An asparagine near the end of a helix was the hub of this site on the double-stranded DNA-binding protein from Nitrososphaerota: every heavy-chain CDR of the starting antibody Fv touched it. All structures and effects on binding described here were computed predictions, not measurements.

Target: MSEDKELEMLKQKKIKELMKRIENQNKQINPKDILLTRLVDRGDEVLKIAETHYPKETEHIVNQLIQLIKDGKINNSVSGGELLSVFRNAGLRITVPTSISVSKDGKMTSLSDKLKGKKE

Starting Fv: VH: EVQLVQSGAEVKKPGESLKISCKGSGYNFIDYNIGWVRQMPGKGLEWMGYIFPYFDIPRYSEKFKVQVTISADKSISTAYLQWSSLKASDTAMYYCARLGYGPFNLSYDAVWGQGTLVTVSS VL: DIVMTQTPLSLSVTPGQPASISCRSSQSLYDSDWGYELHWYLQKPGQSPQLLIYEASKRASGVPDRFSGSGSGTDFTLKISRVEAEDVGVYYCMQDNEIPYTFGQGTKVEIK

A model of the two together, with the target as the first chain:
Amino acid sequence: MSEDKELEMLKQKKIKELMKRIENQNKQINPKDILLTRLVDRGDEVLKIAETHYPKETEHIVNQLIQLIKDGKINNSVSGGELLSVFRNAGLRITVPTSISVSKDGKMTSLSDKLKGKKE
Amino acid sequence: EVQLVQSGAEVKKPGESLKISCKGSGYNFIDYNIGWVRQMPGKGLEWMGYIFPYFDIPRYSEKFKVQVTISADKSISTAYLQWSSLKASDTAMYYCARLGYGPFNLSYDAVWGQGTLVTVSS
Amino acid sequence: DIVMTQTPLSLSVTPGQPASISCRSSQSLYDSDWGYELHWYLQKPGQSPQLLIYEASKRASGVPDRFSGSGSGTDFTLKISRVEAEDVGVYYCMQDNEIPYTFGQGTKVEIK
């Protein structure tokens, strides 16, 4: 085998090794992180409760929400109330436990209003 | 303006099939459930079920689950209520309705179609 | 299924007088995230239903302030402070706390 053929085979081997490393790095990207970084206002808590009670249905809904984000159809954050509404419209009832209703300045507010984003 | 426009009145015989329609306009159709409500002559309102068009997931009252099919065509913003074999007892007014909340609009609202009168008689 | 019971089923009212309609559910309609999942509709003669009151006490857009809703838990009330001729029709309470959604039997309001 000529020196030129050996060098070309070595280059092709190195390219294959590099492509395999890139592929493995891409496999470690969790598509779910696309949604998780958009969650605000207890959205992560809503998602955990949904995964616990409706694991298959939630996986389907999460994949579709991820696709909407990728398609540019959801450009902003996704609140806990908005996520609750997505599950409600899909026929899934999620109840978020109330933990604390008193704010730092002592004012009582409804948790349902906070989750829905209403301030009035 | 948000509107639901239903297909016209139907006169049918027992055993015939039927598919009635409800076209939504003035909003993003996939963002809301479309429900179907039956009103038998001289009777009250009965919720039959709904469809969430984005996920193509219908939900039924158990009473109606085997009697009708609820479906949607997102490309034309239209929901459907369908019978494979009509009975005389299916004679009623049928409303479609957009009731409740959207996933990205947390204000409750209600929009009703004009109704489709279905008459099934020998 | 949640049973919704309306009383009275029929009501004849002198114009300008108050009216009160009761709706009782077979279980609580309170949800910690969605509030009271009880809504009131009016179906005028020959028309589709229209929303009057949502979440037990909130008036829908364009609904006159003579209509008010109240109640909690399982007991709810629609009040009309002064009945007008345009208020005739059948009033329904409706719950969306759980599937299947259910309506009360309806209360027919007529003018004497």

Numbering is sequential along each chain. Antibody residues are labelled heavy or light, and unlabelled residues belong to the target. The asparagine was Asn89. Nearby, acidic light-chain residues paired with Arg88 and Arg93, while CDR-H2 lay against the helix bearing Ile61, Gln64 and Leu68. Each variant was made from, and compared with, the incumbent, the best design up to that point.

## Variant 1

Heavy Pro103Val was expected to enhance affinity greatly and was carried forward. Both side chains rested on Val86, so the local contact did not explain the gain. Removing the proline ring may have let CDR-H3 settle differently. Elsewhere, heavy Phe55 traded Ile61 and Ala90 for Leu65, and heavy Ile57 reached Ala90.

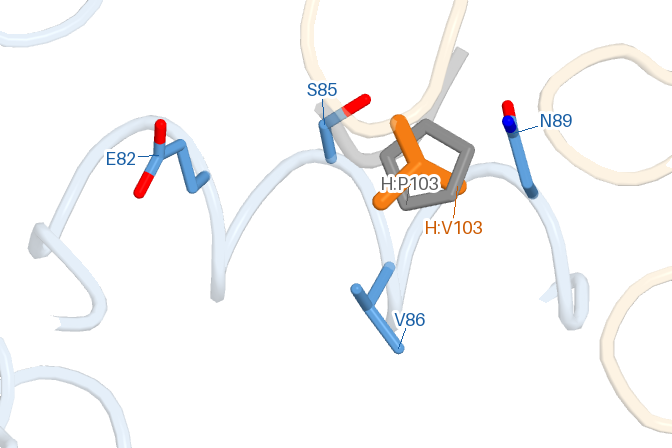
Heavy Pro103Val, with the old side chain in gray, the new in orange and target Glu82, Ser85, Val86 and Asn89 in blue. Here and below, any dashes link polar atoms that lie close in one sampled model; some don't hold up in repeat predictions, and the text doesn't count them.

## Variant 2

Heavy Tyr54Gly/Tyr101Asp was predicted to be neutral and was not kept. In a shifted pose, heavy Gly54 gave up Leu68, while heavy Asp101 formed a salt bridge with Arg88 in place of the tyrosine's packing there and its backbone hydrogen bond to Asn89. Gains and losses may have cancelled.

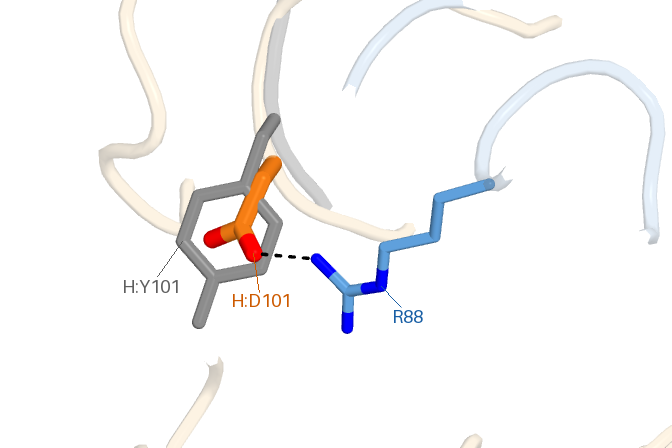
Heavy Tyr101Asp beside Arg88, with the old binder laid onto the new pose.

## Variant 3

Heavy Tyr54Leu/light Asn97Tyr gave a better predicted binder, which became the incumbent. Heavy Leu54 preserved the contact with Leu68. Light Asn97 had only grazed Arg93, whereas the tyrosine lay against it and hydrogen-bonded to it through the backbone. Aromatic rings suit arginine's flat guanidinium group, although neither substitution was tested alone.

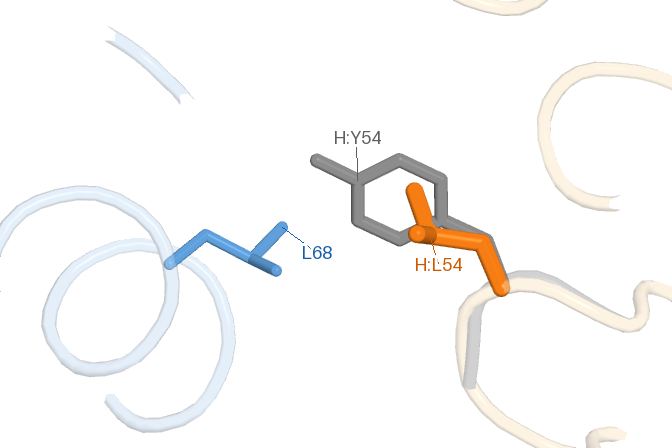
Heavy Tyr54Leu beside Leu68, with the old binder laid onto the new pose.

## Variant 4

With heavy Phe55Arg/Ser107Asn, predicted binding was far weaker, and the complex could not be modelled reliably. Heavy Phe55 had covered Gln64, Leu65 and Leu68, while heavy Ser107 had merely brushed Met108. Placing a charge on that largely nonpolar helix face seemed the likelier cause.

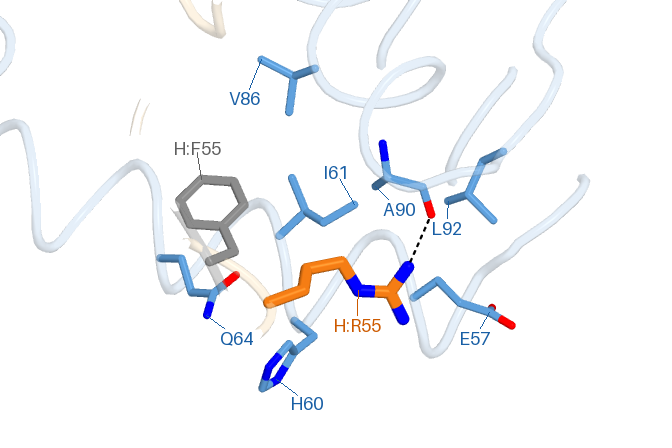
Heavy Phe55Arg among target residues including Ile61, Gln64, Val86 and Ala90.

## Variant 5

Heavy Asn33Gln/light Glu55Ser was expected to reduce affinity. Heavy Asn33 had fitted against Asn89 and bonded to its backbone; the longer glutamine still hydrogen-bonded to Asn89 but lost that arrangement. Light Ser55 gave up only a marginal contact with Ser103. Light Tyr97 also stopped packing against Arg93, so the cost may have been spread out.

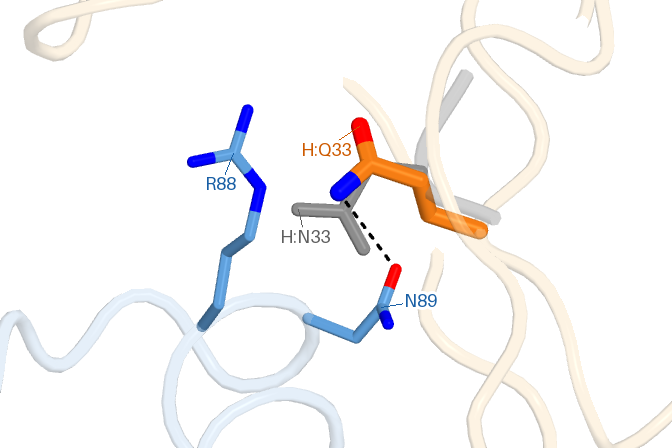
Heavy Asn33Gln with Arg88 and Asn89.

## Variant 6

Heavy Leu54Val/light Glu55Leu produced a poorer predicted binder. Heavy Val54 still met Leu68, and light Leu55 had no stable partner where the glutamate had skimmed Ser103. These contacts left the decline unexplained, although this variant and the previous one both removed light Glu55.

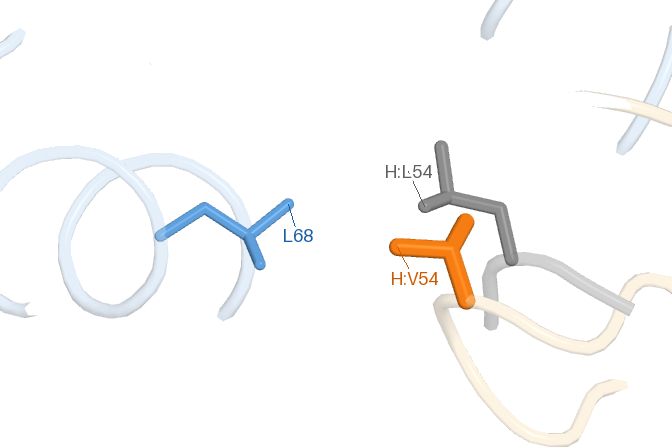
Heavy Leu54Val next to Leu68.

## Variant 7

Heavy Asn33Glu/light Tyr97Asn was predicted to be strongly deleterious, and no trustworthy pose emerged. The replaced residues had held Asn89 and Arg93, respectively. Earlier designs had docked with light Asn97, which cast more suspicion on heavy Glu33: a carboxylate cannot donate a hydrogen bond to a backbone carbonyl as an amide can.

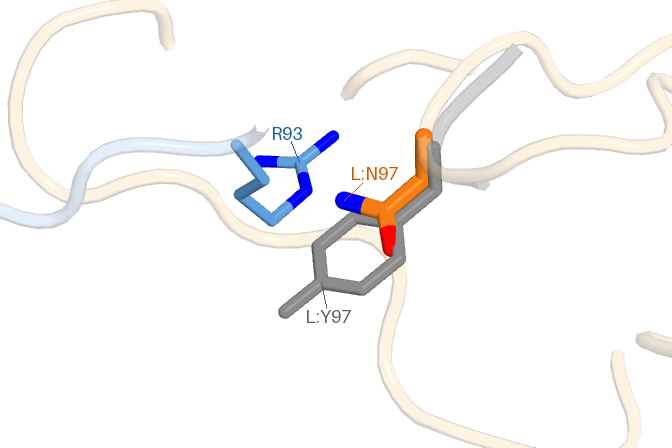
Light Tyr97Asn beside Arg93, with the variant laid onto the earlier design's pose.

## Variant 8

For heavy Phe55Asn/light Asp96Glu, predicted binding was weaker. The pose moved, and heavy Asn55 made a backbone hydrogen bond to His60 in place of the ring's packing on Gln64, Leu65 and Leu68. Light Glu96 kept the salt bridge to Arg88, but light Tyr97 no longer lay against Arg93. Lost packing plausibly explained the result.

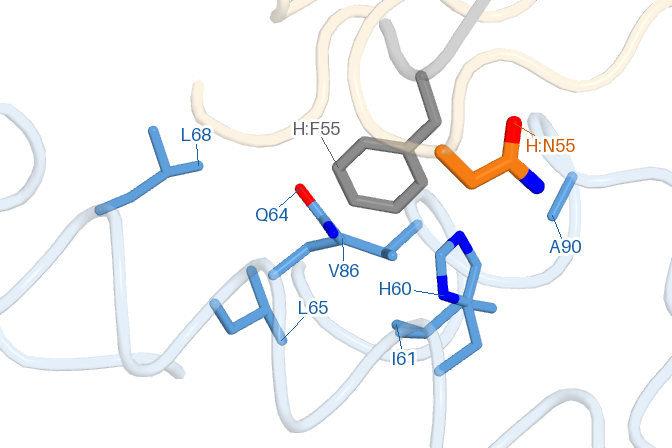
Heavy Phe55Asn with target residues including His60, Gln64, Leu65 and Leu68.

## Variant 9

Heavy Gly102Thr/light Tyr97Asp was expected to reduce affinity sharply. Heavy Thr102 retained the backbone hydrogen bond to Ser85, and light Asp97 exchanged packing on Arg93 for a salt bridge, so the contacts did not account for so large a drop. CDR-H3 may have needed glycine's conformational freedom, or Arg93, already served by acidic partners, may have gained more from a ring.

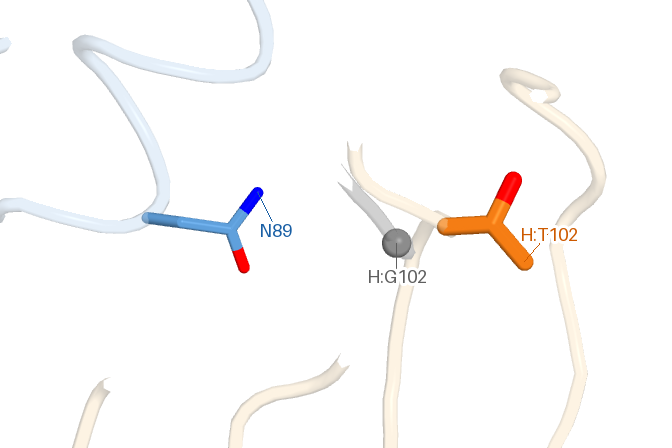
Heavy Gly102Thr near Asn89.

## Variant 10

Heavy Phe52Tyr/Leu106Ser made a much poorer predicted binder. Heavy Tyr52 sat on Asn89 and Ala90 as the phenylalanine had, while heavy Ser106 lost the leucine's hold on Val102 and Met108. Either that hydrophobic loss or a poorly accommodated tyrosine hydroxyl could have been responsible.

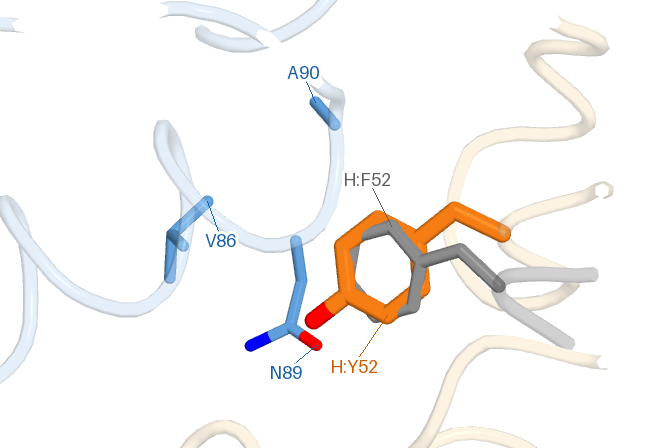
Heavy Phe52Tyr with Val86, Asn89 and Ala90.

## Variant 11

Heavy Phe104Tyr/light Ser32Pro was predicted to be harmless, and the incumbent stayed. The ring at heavy 104 kept Glu82 but left Ile74. Light Pro32 leaned on Thr95, where the serine had made only glancing contact with Val96 and Ser99. Both positions appeared to have some latitude.

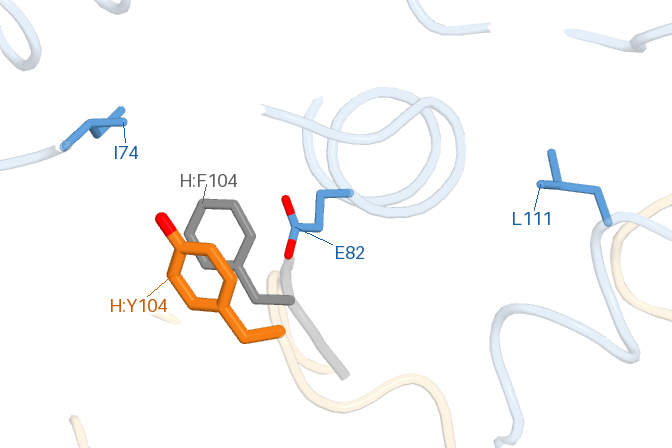
Heavy Phe104Tyr with Ile74, Glu82 and Leu111.

## Variant 12

Heavy Tyr101Leu/light Asp33Glu left predicted binding about the same and was not adopted. In an altered pose, light Glu33 stayed on Leu84 and added hydrogen bonds to Ser99 and Ser101. Heavy Leu101 lost Arg88 and scarcely reached Asn89. The new bonds may have offset that loss, or neither change mattered much.

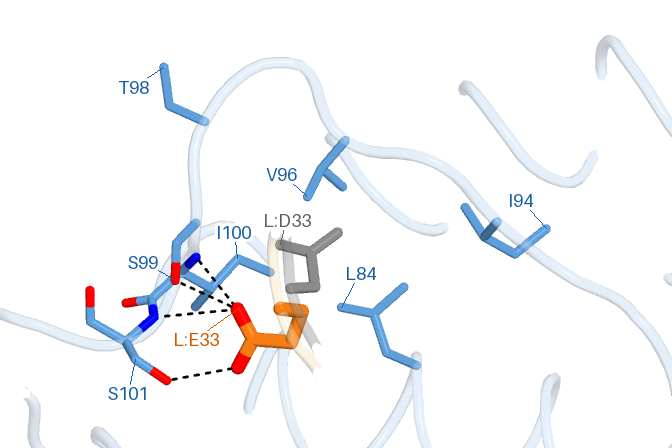
Light Asp33Glu with target residues including Leu84, Ser99, Ile100 and Ser101.

## Variant 13

Heavy Tyr50Arg/Tyr101His was predicted to be very harmful. Heavy Tyr50 had packed against Asn89 and bonded to its backbone and that of Gly91; the arginine bonded to the Arg88 and Asn89 backbone without the packing. Heavy His101 hardly touched Asn89, and heavy Arg59 lost its bond to Ala90. Since other variants had tolerated losing heavy Tyr101, the new positive charge near Arg88 was the stronger suspect.

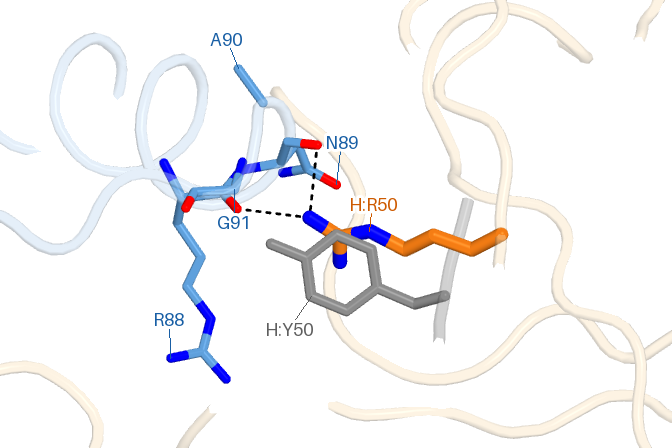
Heavy Tyr50Arg with Arg88, Asn89, Ala90 and Gly91.

## Variant 14

Heavy Arg59Asn/Leu106Arg was predicted to be neutral, leaving the incumbent in place. As the pose shifted, heavy Asn59 kept the bond to the Ala90 backbone but released Gly91, which light Ile99 picked up. Heavy Arg106 left Val102 and Met108 and just reached Gly81, suggesting that the leucine's contacts were dispensable, at least in this pose.

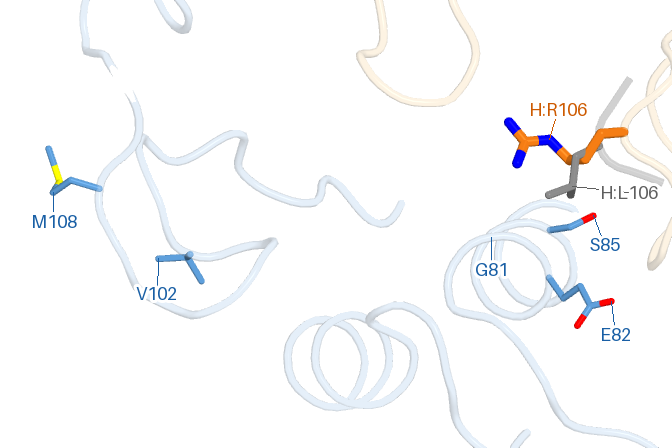
Heavy Leu106Arg with target residues including Gly81, Val102 and Met108.

## Variant 15

With heavy Asn33Glu/light Tyr97Phe, predicted binding was much weaker, and the antibody's placement was uncertain. This time an aromatic ring remained available for Arg93, yet the result resembled variant 7. That strengthened the inference that glutamate at heavy 33 did not suit the Asn89 backbone.

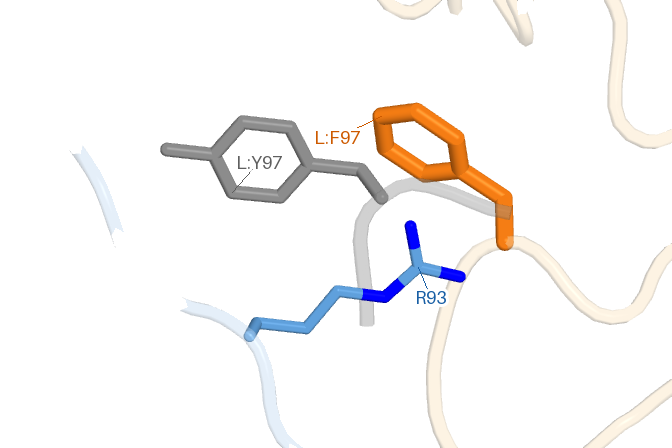
Light Tyr97Phe next to Arg93.

## Variant 16

Heavy Phe55Leu/light Asp33Phe was predicted to be beneficial and became the incumbent. The pose changed, with heavy Leu55 resting on Ile61 and Gln64 and making a backbone hydrogen bond to the latter. Light Asp33 had lain along Leu84, Val96 and Ser99; the phenylalanine nestled among Gly81, Leu84, Ser112, Leu115 and Lys116, its backbone bonding to Lys116. Burying a ring there plausibly helped, but the two substitutions were not separated.

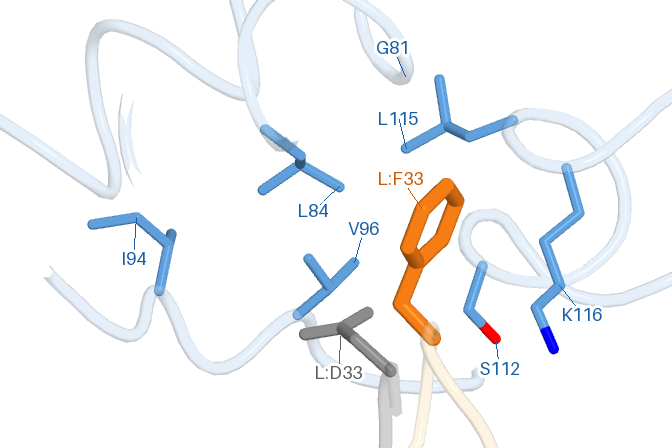
Light Asp33Phe with target residues including Gly81, Leu84, Ser112, Leu115 and Lys116.

## Variant 17

Heavy Ser107Thr was expected to leave affinity essentially unchanged and was not retained. Neither side chain made lasting contact with the target, so the added methyl group probably had nothing to act on.

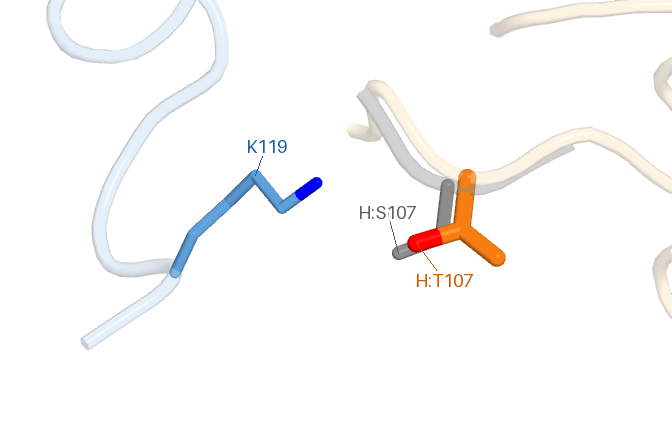
Heavy Ser107Thr with Lys119.

## The resulting design

Variant 16 was the best overall, a far better predicted binder than the start, with a confidently modelled interface. It carried heavy Tyr54Leu/Phe55Leu/Pro103Val and light Asp33Phe/Asn97Tyr.

Final Fv: VH: EVQLVQSGAEVKKPGESLKISCKGSGYNFIDYNIGWVRQMPGKGLEWMGYIFPLLDIPRYSEKFKVQVTISADKSISTAYLQWSSLKASDTAMYYCARLGYGVFNLSYDAVWGQGTLVTVSS VL: DIVMTQTPLSLSVTPGQPASISCRSSQSLYDSFWGYELHWYLQKPGQSPQLLIYEASKRASGVPDRFSGSGSGTDFTLKISRVEAEDVGVYYCMQDYEIPYTFGQGTKVEIK

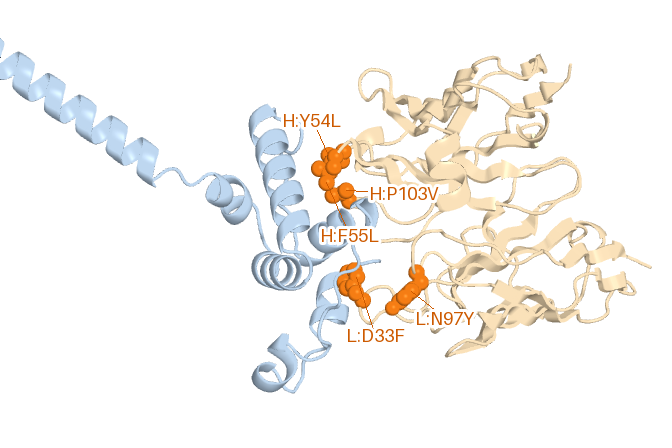
The final complex, with the target in pale blue, the binder in pale orange and side chains that differ from the start as orange spheres.

## What the target wanted

The predictions favored uncharged hydrogen-bond donors against the backbone around Asn89, supplied by heavy Asn33 and Tyr50, with heavy Phe52 packed alongside. In CDR-H3 they favored heavy Gly102 at Ser85 and heavy Val103 at Val86; the valine was the only gain traced to a single substitution. Arg88 and Arg93 were best met by the acidic light Asp31, Glu37 and Asp96, together with the ring of light Tyr97. On the flanks, nonpolar side chains were preferred: heavy Leu54 and Leu55 on the helix from Ile61 to Leu68, and light Phe33 and Trp34 around Leu84.

Heavy 59, 101 and 104 and light 32 accepted some change without predicted benefit, as did heavy 107. The predictions argued most against charges at heavy 33, 50 and 55, and against the pairs heavy Gly102Thr/light Tyr97Asp and heavy Phe52Tyr/Leu106Ser, although all these warnings came from paired substitutions. Extra salt bridges or hydrogen bonds did not improve predicted binding in variants that gave up packing at the same time.